A phenylalanine in a loop of the target, an Asp23/Gls24 family envelope stress response protein from Mahella, was the most distinctive residue of the site: several side chains of the starting nanobody gathered around its ring.

Target sequence: MDIVNELGKIRIADEVIARIAGISASQCNGIVGMASKRATDGIVELLGMENVTKGIRVNNKEDQLTIDLYVVIKFGMSIEQTAQAVMDKVRHDMKELTGLEPTTVNVIVEGIEF

Starting nanobody: QVQLQESGGGLVQAGGSLRLSCAASGHTSSIKLIGWFRQAPGKEREFVGAIIWNEDDTSYADSVKDRFTISRDNAKNTVYLEMNNLKPEDTAVYYCAANFGRGPVSLFGGGYDYWGQGTQVTVSS

Here is the predicted structure of the unmutated complex.
């Protein structure tokens, strides 16, 4: 993702965007952690923090920045409220740290942990 | 081995109520969680709610929160899904499923060890 100003160009790699999004999501109350995109065997796997970006899809087309986050939430938490908090945190931290404003932030809740 | 049997499905008018049962038999001491799922024609199976087998802790999909209640009868090894204020969009085959494993359980039905055969719920206007 390129940011162009009077001085030149700042290029932000998709991996950096994914890492910021994953760390931001993991800090939200009710998030146990990031998960792999839906596995073929149906088993939900929690990712360690060094692998957090494997639970994030970044798509950057035509000045549209889409971030998909695959998460596991705590048992008993409101799924919708927890997901909304993640969307808000990711948007906030992305803008603060990079100046980018994602067009779309999707939260895919893969599972619950009890 | 565990067997799960749903019952209590049927036809009900919008605004009505139904209670589904999920009776568990066999090695029920290994069950950690019972989940309820539903699948409407042409749609993916979706999570409805779950209860921890030996506790009263429950979790629900937001679309059914405050309308559906999951409870358990320890003496009968049975989990109930009480459905109130039913809407036509609640029409589906309802399944219960048992999870024996550790770690997260899928909201899409993957990784559950045993499934019931399903019971049809039809909500008419």

Every structure and every effect on binding reported here came from computation, not experiment. Positions are numbered sequentially along each chain, not by an antibody scheme.

That phenylalanine, F75, met the binder's L33, A50, I52, D57 and S59. Nearby, CDR3 formed backbone hydrogen bonds with target E110 and I112 and covered a nonpolar patch made of target V44, L46 and V72. The starting design served as the current lead.

The first variant changed L to A at position 107 and G to R at position 111, both in CDR3. L107 had rested against target V109, G111 and I112 and shared a backbone hydrogen bond with E110, while the binder's G111 only grazed target G42. The predicted result was a major setback. No reliable pose emerged. Lost nonpolar surface or crowding by arginine could have been responsible.

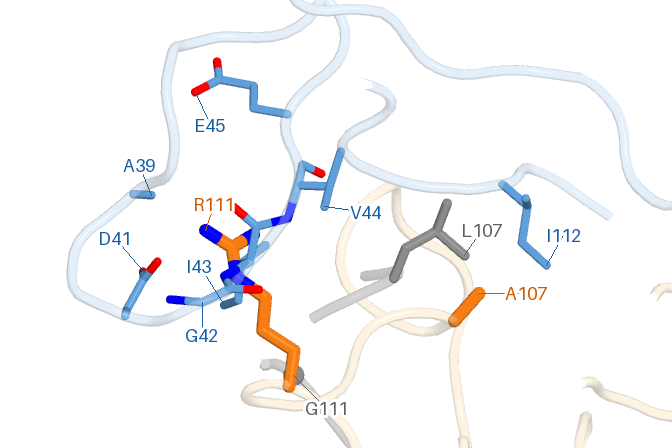
L to A at position 107 and G to R at position 111, overlaid on the earlier pose near target G42, V44 and I112, with old side chains gray, new ones orange and target residues blue. The close-ups each come from a single predicted structure, whose polar contacts are dashed; a bond that most other predictions lack is treated as absent in the text.

In CDR2, A to R at position 50 was paired with I to V at position 51. A50 had lain against target F75, which I51 scarcely reached. The model suggested that the pair severely hindered recognition. The binder could not be placed with confidence, perhaps because a long, charged arginine did not fit where a methyl group had met the ring.

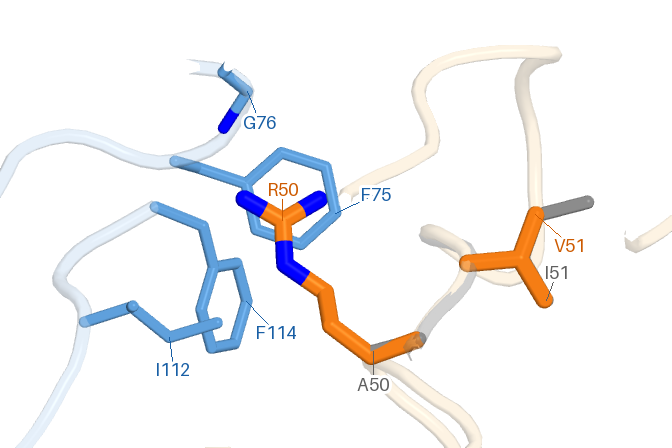
A to R at position 50 and I to V at position 51, overlaid on the earlier pose near target F75 and G76.

Another variant combined K to D at position 32, in CDR1, with V to A at position 105, in CDR3. K32 had touched target F114, and V105 had met target I112 through both packing and a backbone hydrogen bond. In this binder, the mutations sharply reduced predicted binding. The pose was uncertain. Both shortened a side chain that had covered a hydrophobic residue, so either might have mattered.

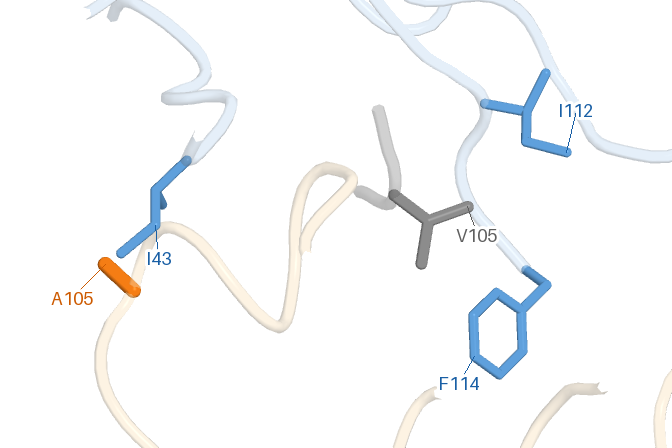
V to A at position 105, overlaid on the earlier pose near target I112 and F114.

S to Y at position 106 replaced a CDR3 serine that had brushed target G42, V44, E110 and G111. With tyrosine, computed binding came out far weaker than for the current lead. No dependable complex was found. The serine sat between two residues hydrogen-bonded to the target's backbone, where there was probably no room for a ring.

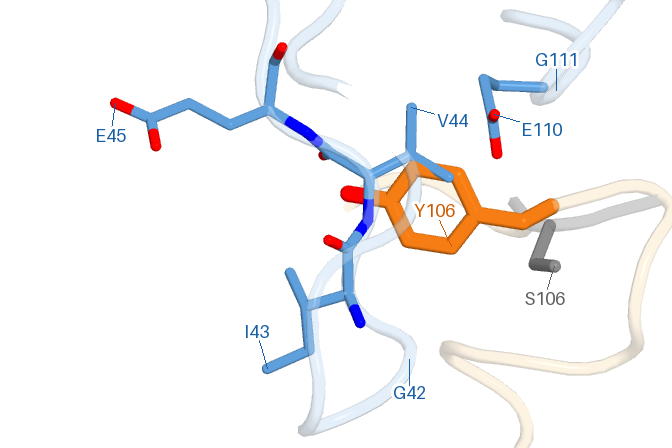
S to Y at position 106, overlaid on the earlier pose near target G42, V44, E110 and G111.

F to Q at position 108 removed a CDR3 ring that had leaned on target R38. The change increased predicted affinity, and this variant became the current lead. Q108 made no persistent contact with the target, so the contacts did not explain the gain. A polar amide may simply have suited this charged edge of the site.

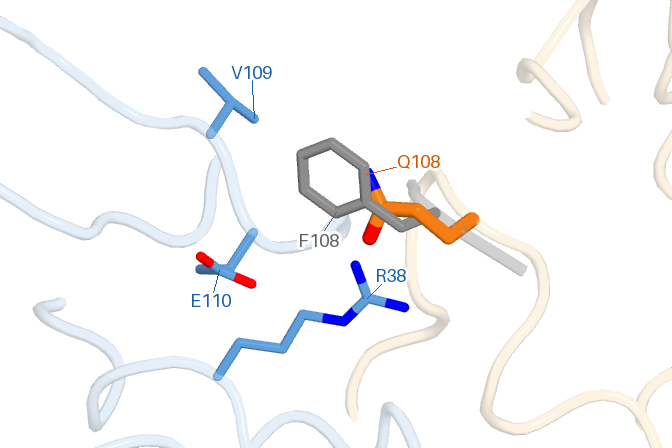
F to Q at position 108, with target R38, V109 and E110.

Next came I to T at position 34, in CDR1, with P to I at position 104, in CDR3. I34 had made no lasting target contact, whereas P104 had covered target V44, L46 and V72. For this variant, modelled affinity rose, and both mutations were carried forward into the current lead.

T34 stayed clear of the target, while I104 kept the patch and also reached E113. Target F114 lost the binder's K32 but gained I52, V105 and a backbone hydrogen bond with G103. Replacing the rigid proline may have let the loop settle closer, although an indirect contribution from T34 could not be excluded.

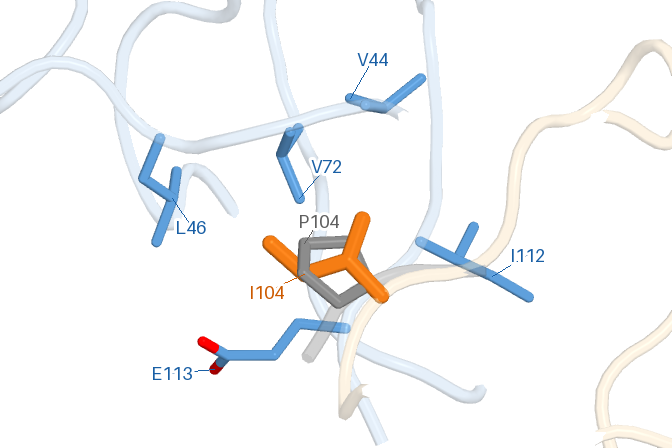
P to I at position 104, with target V44, L46, V72 and E113.

I to Y at position 104 was then tried with G to T at position 111. I104 had spanned target V44, L46, V72 and E113, and the binder's G111 had lightly touched target D41 and I43. The prediction amounted to a severe setback. The complex had no trustworthy pose. Both mutations added bulk, and either could have disturbed the loop.

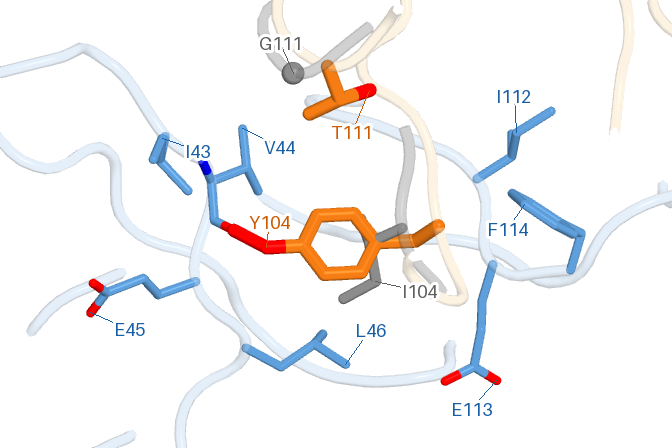
I to Y at position 104 and G to T at position 111, with target I43, V44, L46 and E113.

S to N at position 106 accompanied L to N at position 107. The serine had skimmed target K37, G42, V44, E110 and G111, while the leucine had lain on V109 and I112 and bonded to the E110 backbone. The model indicated greatly impaired recognition. It settled on no clear pose, and polar amides were plausibly a poor match for this close, largely nonpolar contact.

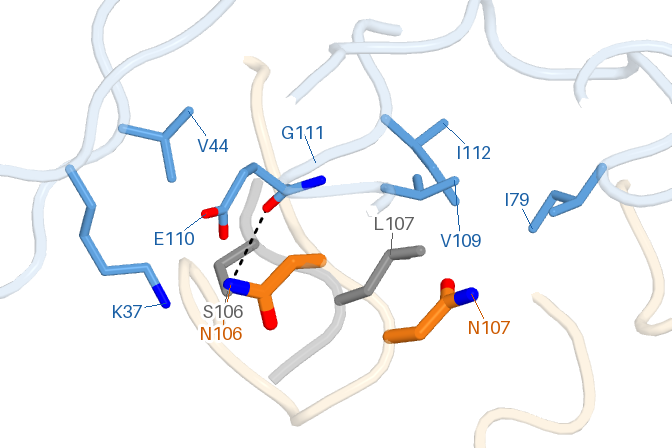
S to N at position 106 and L to N at position 107, with target V109, E110 and I112.

A further variant introduced I to Y at position 52, I to F at position 104 and S to H at position 106. I52 had bridged target F75 and F114, I104 had covered the V44 patch, and S106 had lain just beside it. Together the mutations cut predicted binding drastically. No convincing pose remained, and any of the new rings might have caused crowding.

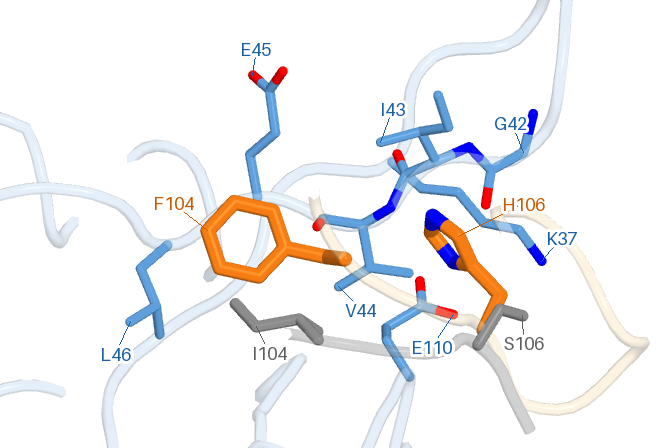
I to F at position 104 and S to H at position 106, overlaid on the earlier pose near target V44, L46 and E110.

T to I at position 58, in CDR2, was combined with N to M at position 99, in CDR3. T58 had grazed target F75 and G76, and N99 had touched target F114. Computed binding came out weaker than for the current lead. The new residues made the same contacts as the old, but the binder's S59 lost its hydrogen bond to the target's G76 backbone, a possible cause of the decline.

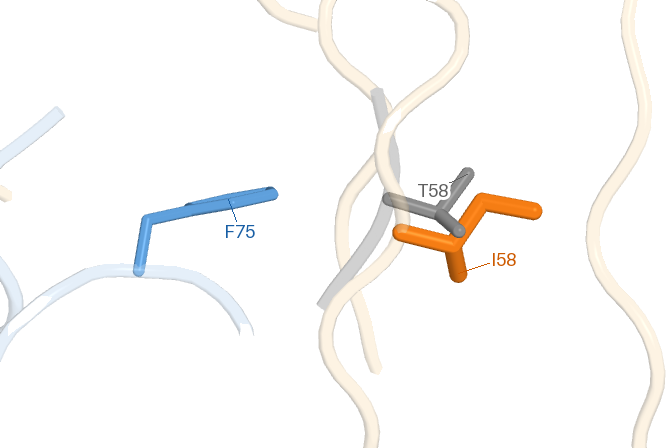
T to I at position 58, with target F75.

L to T at position 33, S to T at position 59 and S to I at position 106 were made together. L33, in CDR1, had contacted target F75 and F114. S59, in CDR2, had touched F75 and bonded to the G76 backbone, and S106 had brushed the region around target E110. The changes greatly decreased expected affinity. The pose became unreliable, possibly through thinner cover on the phenylalanines or branching where the serines had fitted.

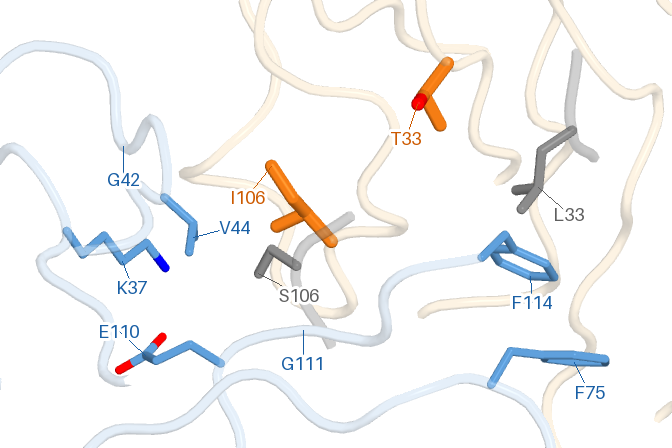
S to I at position 106 and L to T at position 33, with target V44, F75, E110 and F114.

S to Q at position 59 was paired with I to H at position 104, altering the contacts with target F75 and G76 and with the V44 patch. For this variant, predicted affinity fell steeply. Q59 bonded to the backbone of target G76 and M77, and H104 to target E113. However, H104 no longer covered V44 or V72, and the binder's D62 lost its bond to target S78. The new hydrogen bonds apparently did not repay those losses.

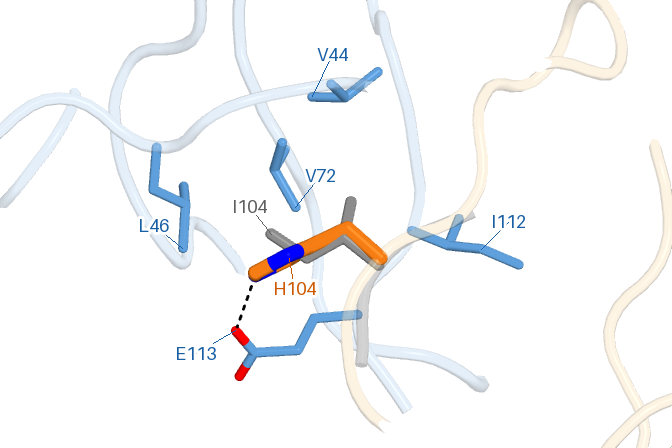
I to H at position 104, with target V44, L46, V72 and E113.

S to L at position 59 removed the hydroxyl beside target F75 and G76. The computed outcome was a setback. The binder shifted, and L59 lay against target I79 and V109. Other contacts formed, including the binder's I52 with I79, but L33 left both phenylalanines and F47 left target I112. Leucine seemed unable to fit the original arrangement.

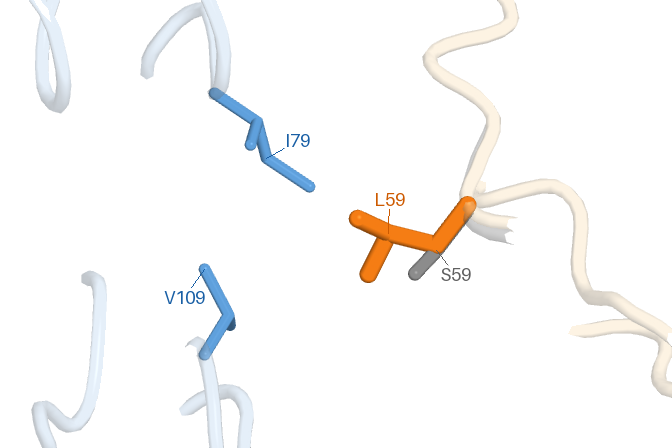
S to L at position 59, with the old binder overlaid on the new pose near target I79 and V109.

L to V at position 33 came with L to P at position 107. L33 had touched target F75 and F114, and L107 had held the strand from V109 to I112. The model suggested much poorer recognition. No credible pose was obtained. Proline lacks a backbone NH and may have broken the pairing with target E110, though the shorter valine could also have contributed.

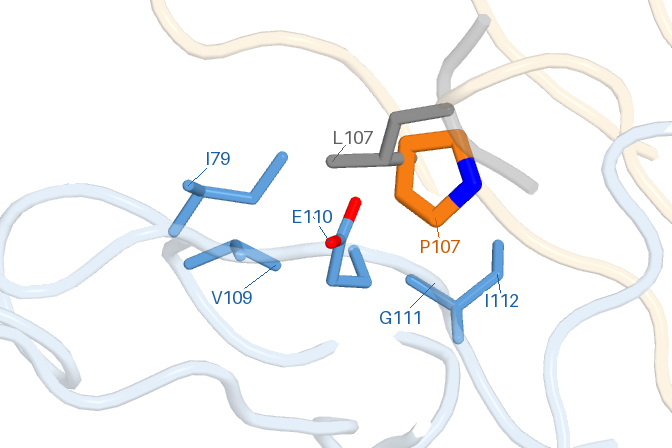
L to P at position 107, overlaid on the earlier pose near target V109, E110 and I112.

I to V at position 104 trimmed the side chain covering target V44, L46, V72 and E113. In this binder, the mutation left predicted binding essentially unaltered, and the current lead kept its isoleucine. V104 lost target L46 but retained the others and reached target G111. A compact, branched hydrocarbon appeared to be sufficient.

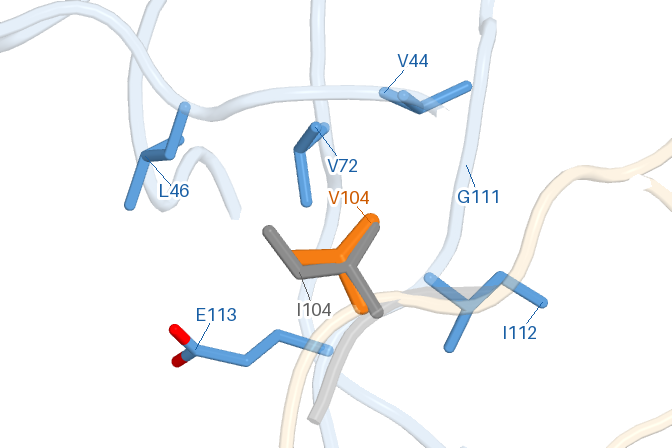
I to V at position 104, with target V44, L46, V72 and G111.

S to K at position 59 again replaced the serine that touched target F75 and bonded to G76. With lysine, modelled binding came out far weaker than for the current lead. K59 bonded to the backbone of target F75 and M77 and lay against F75 and I112. Meanwhile the binder's L33 lost F75, F47 lost I112, and D62 lost its bond to S78. The longer chain probably made its contacts at its neighbours' expense.

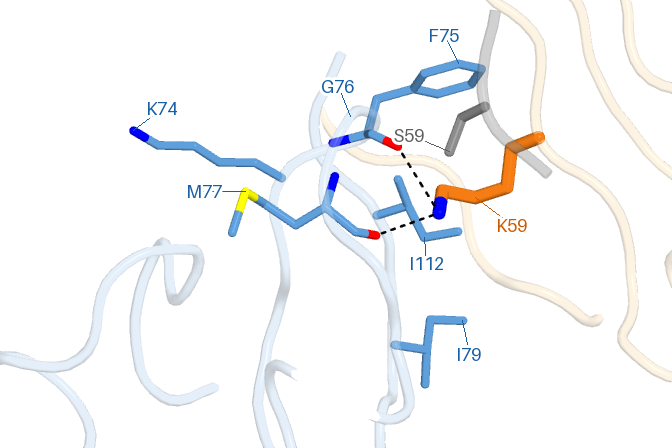
S to K at position 59, with target F75, M77 and I112.

I to V at position 52 was combined with I to T at position 104. The former isoleucine had touched target F75 and F114, the latter the V44 patch. The changes decreased predicted affinity. V52 kept both rings, whereas T104 held V44 and V72 but lost L46 and E113, and the binder's L107 gained target G111. A hydroxyl on the nonpolar patch was a plausible cost, but the shortening at position 52 was not tested separately.

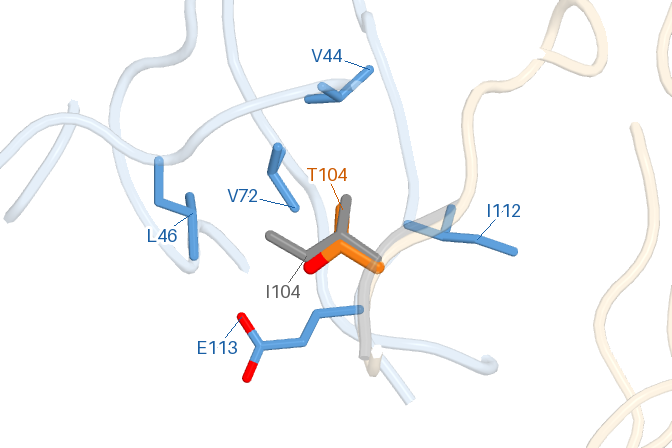
I to T at position 104, with target V44, L46, V72 and E113.

I to F at position 104 was also made alone, replacing the isoleucine on target V44, L46, V72 and E113. Computed affinity fell far below that of the current lead. F104 touched only V44 and V72. Hydrophobicity was evidently not enough, and the flat ring probably fitted worse than a branched chain.

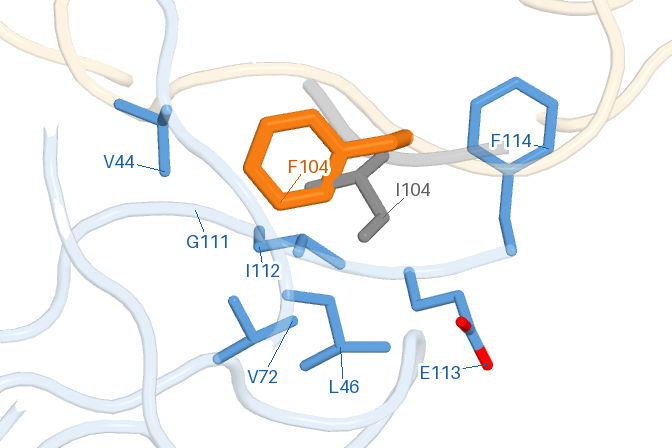
I to F at position 104, with target V44, L46, V72 and E113.

Another variant carried N to A at position 99, G to R at position 101 and S to G at position 106, all in CDR3. N99 had rested on target F114, G101 had grazed it, and S106 had skimmed target K37, G42, V44, E110 and G111. The predicted result was an improvement, and this variant became the current lead.

A99 made no lasting contact, R101 only brushed F114, and the binder's K32 returned to that ring. G106 remained lightly against V44, E110 and G111. Relief of crowding at position 106 would agree with the poor showing of larger residues there, but no single mutation could be credited.

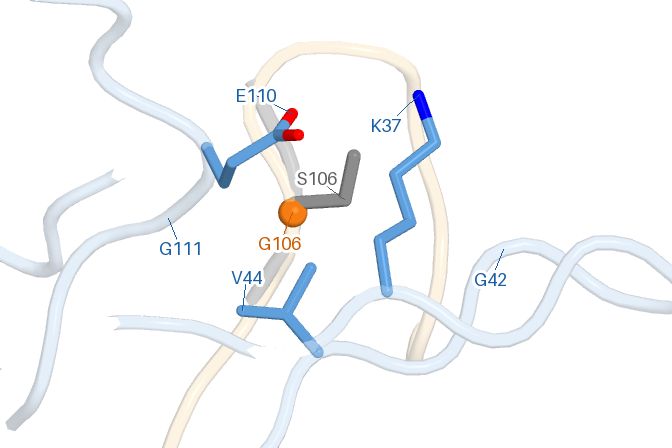
S to G at position 106, with target K37, V44, E110 and G111.

That variant was the best overall, with a confidently modelled interface and predicted binding far stronger than at the start. It carried T34, A99, R101, I104, G106 and Q108, and in its model Q108 formed a hydrogen bond with target K37.

Final nanobody: QVQLQESGGGLVQAGGSLRLSCAASGHTSSIKLTGWFRQAPGKEREFVGAIIWNEDDTSYADSVKDRFTISRDNAKNTVYLEMNNLKPEDTAVYYCAAAFRRGIVGLQGGGYDYWGQGTQVTVSS

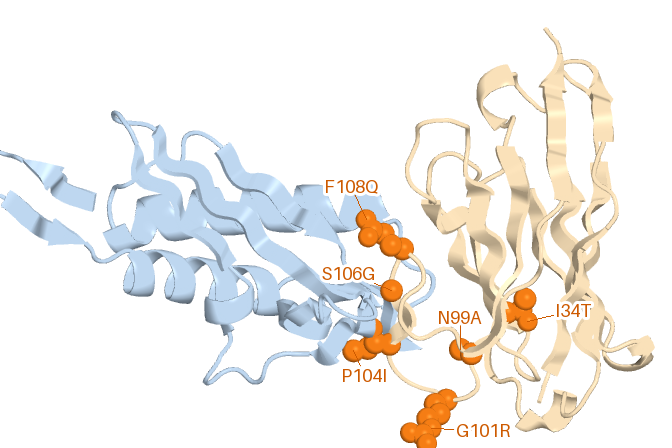
The whole final complex, with the target pale blue, the binder pale orange and side chains that differ from the start as orange spheres.

The predictions favored a binder that covered target F75 and F114 with modest nonpolar side chains, here L33, A50 and I52, and that paired the backbone of G103, V105 and L107 with target F114, I112 and E110. V105 and L107 also supplied nonpolar packing, although they, like positions 33, 50 and 52, were only changed alongside other mutations. Position 104 did best with isoleucine or valine on the V44 patch, and position 108 did better with glutamine than with phenylalanine. Small residues were favored at two apparently tight spots: serine at position 59, bonded to target G76, and glycine or serine at position 106. The changes to avoid were rings at positions 104 and 106, longer chains at position 59, and new hydrogen bonds gained at the cost of existing hydrophobic packing.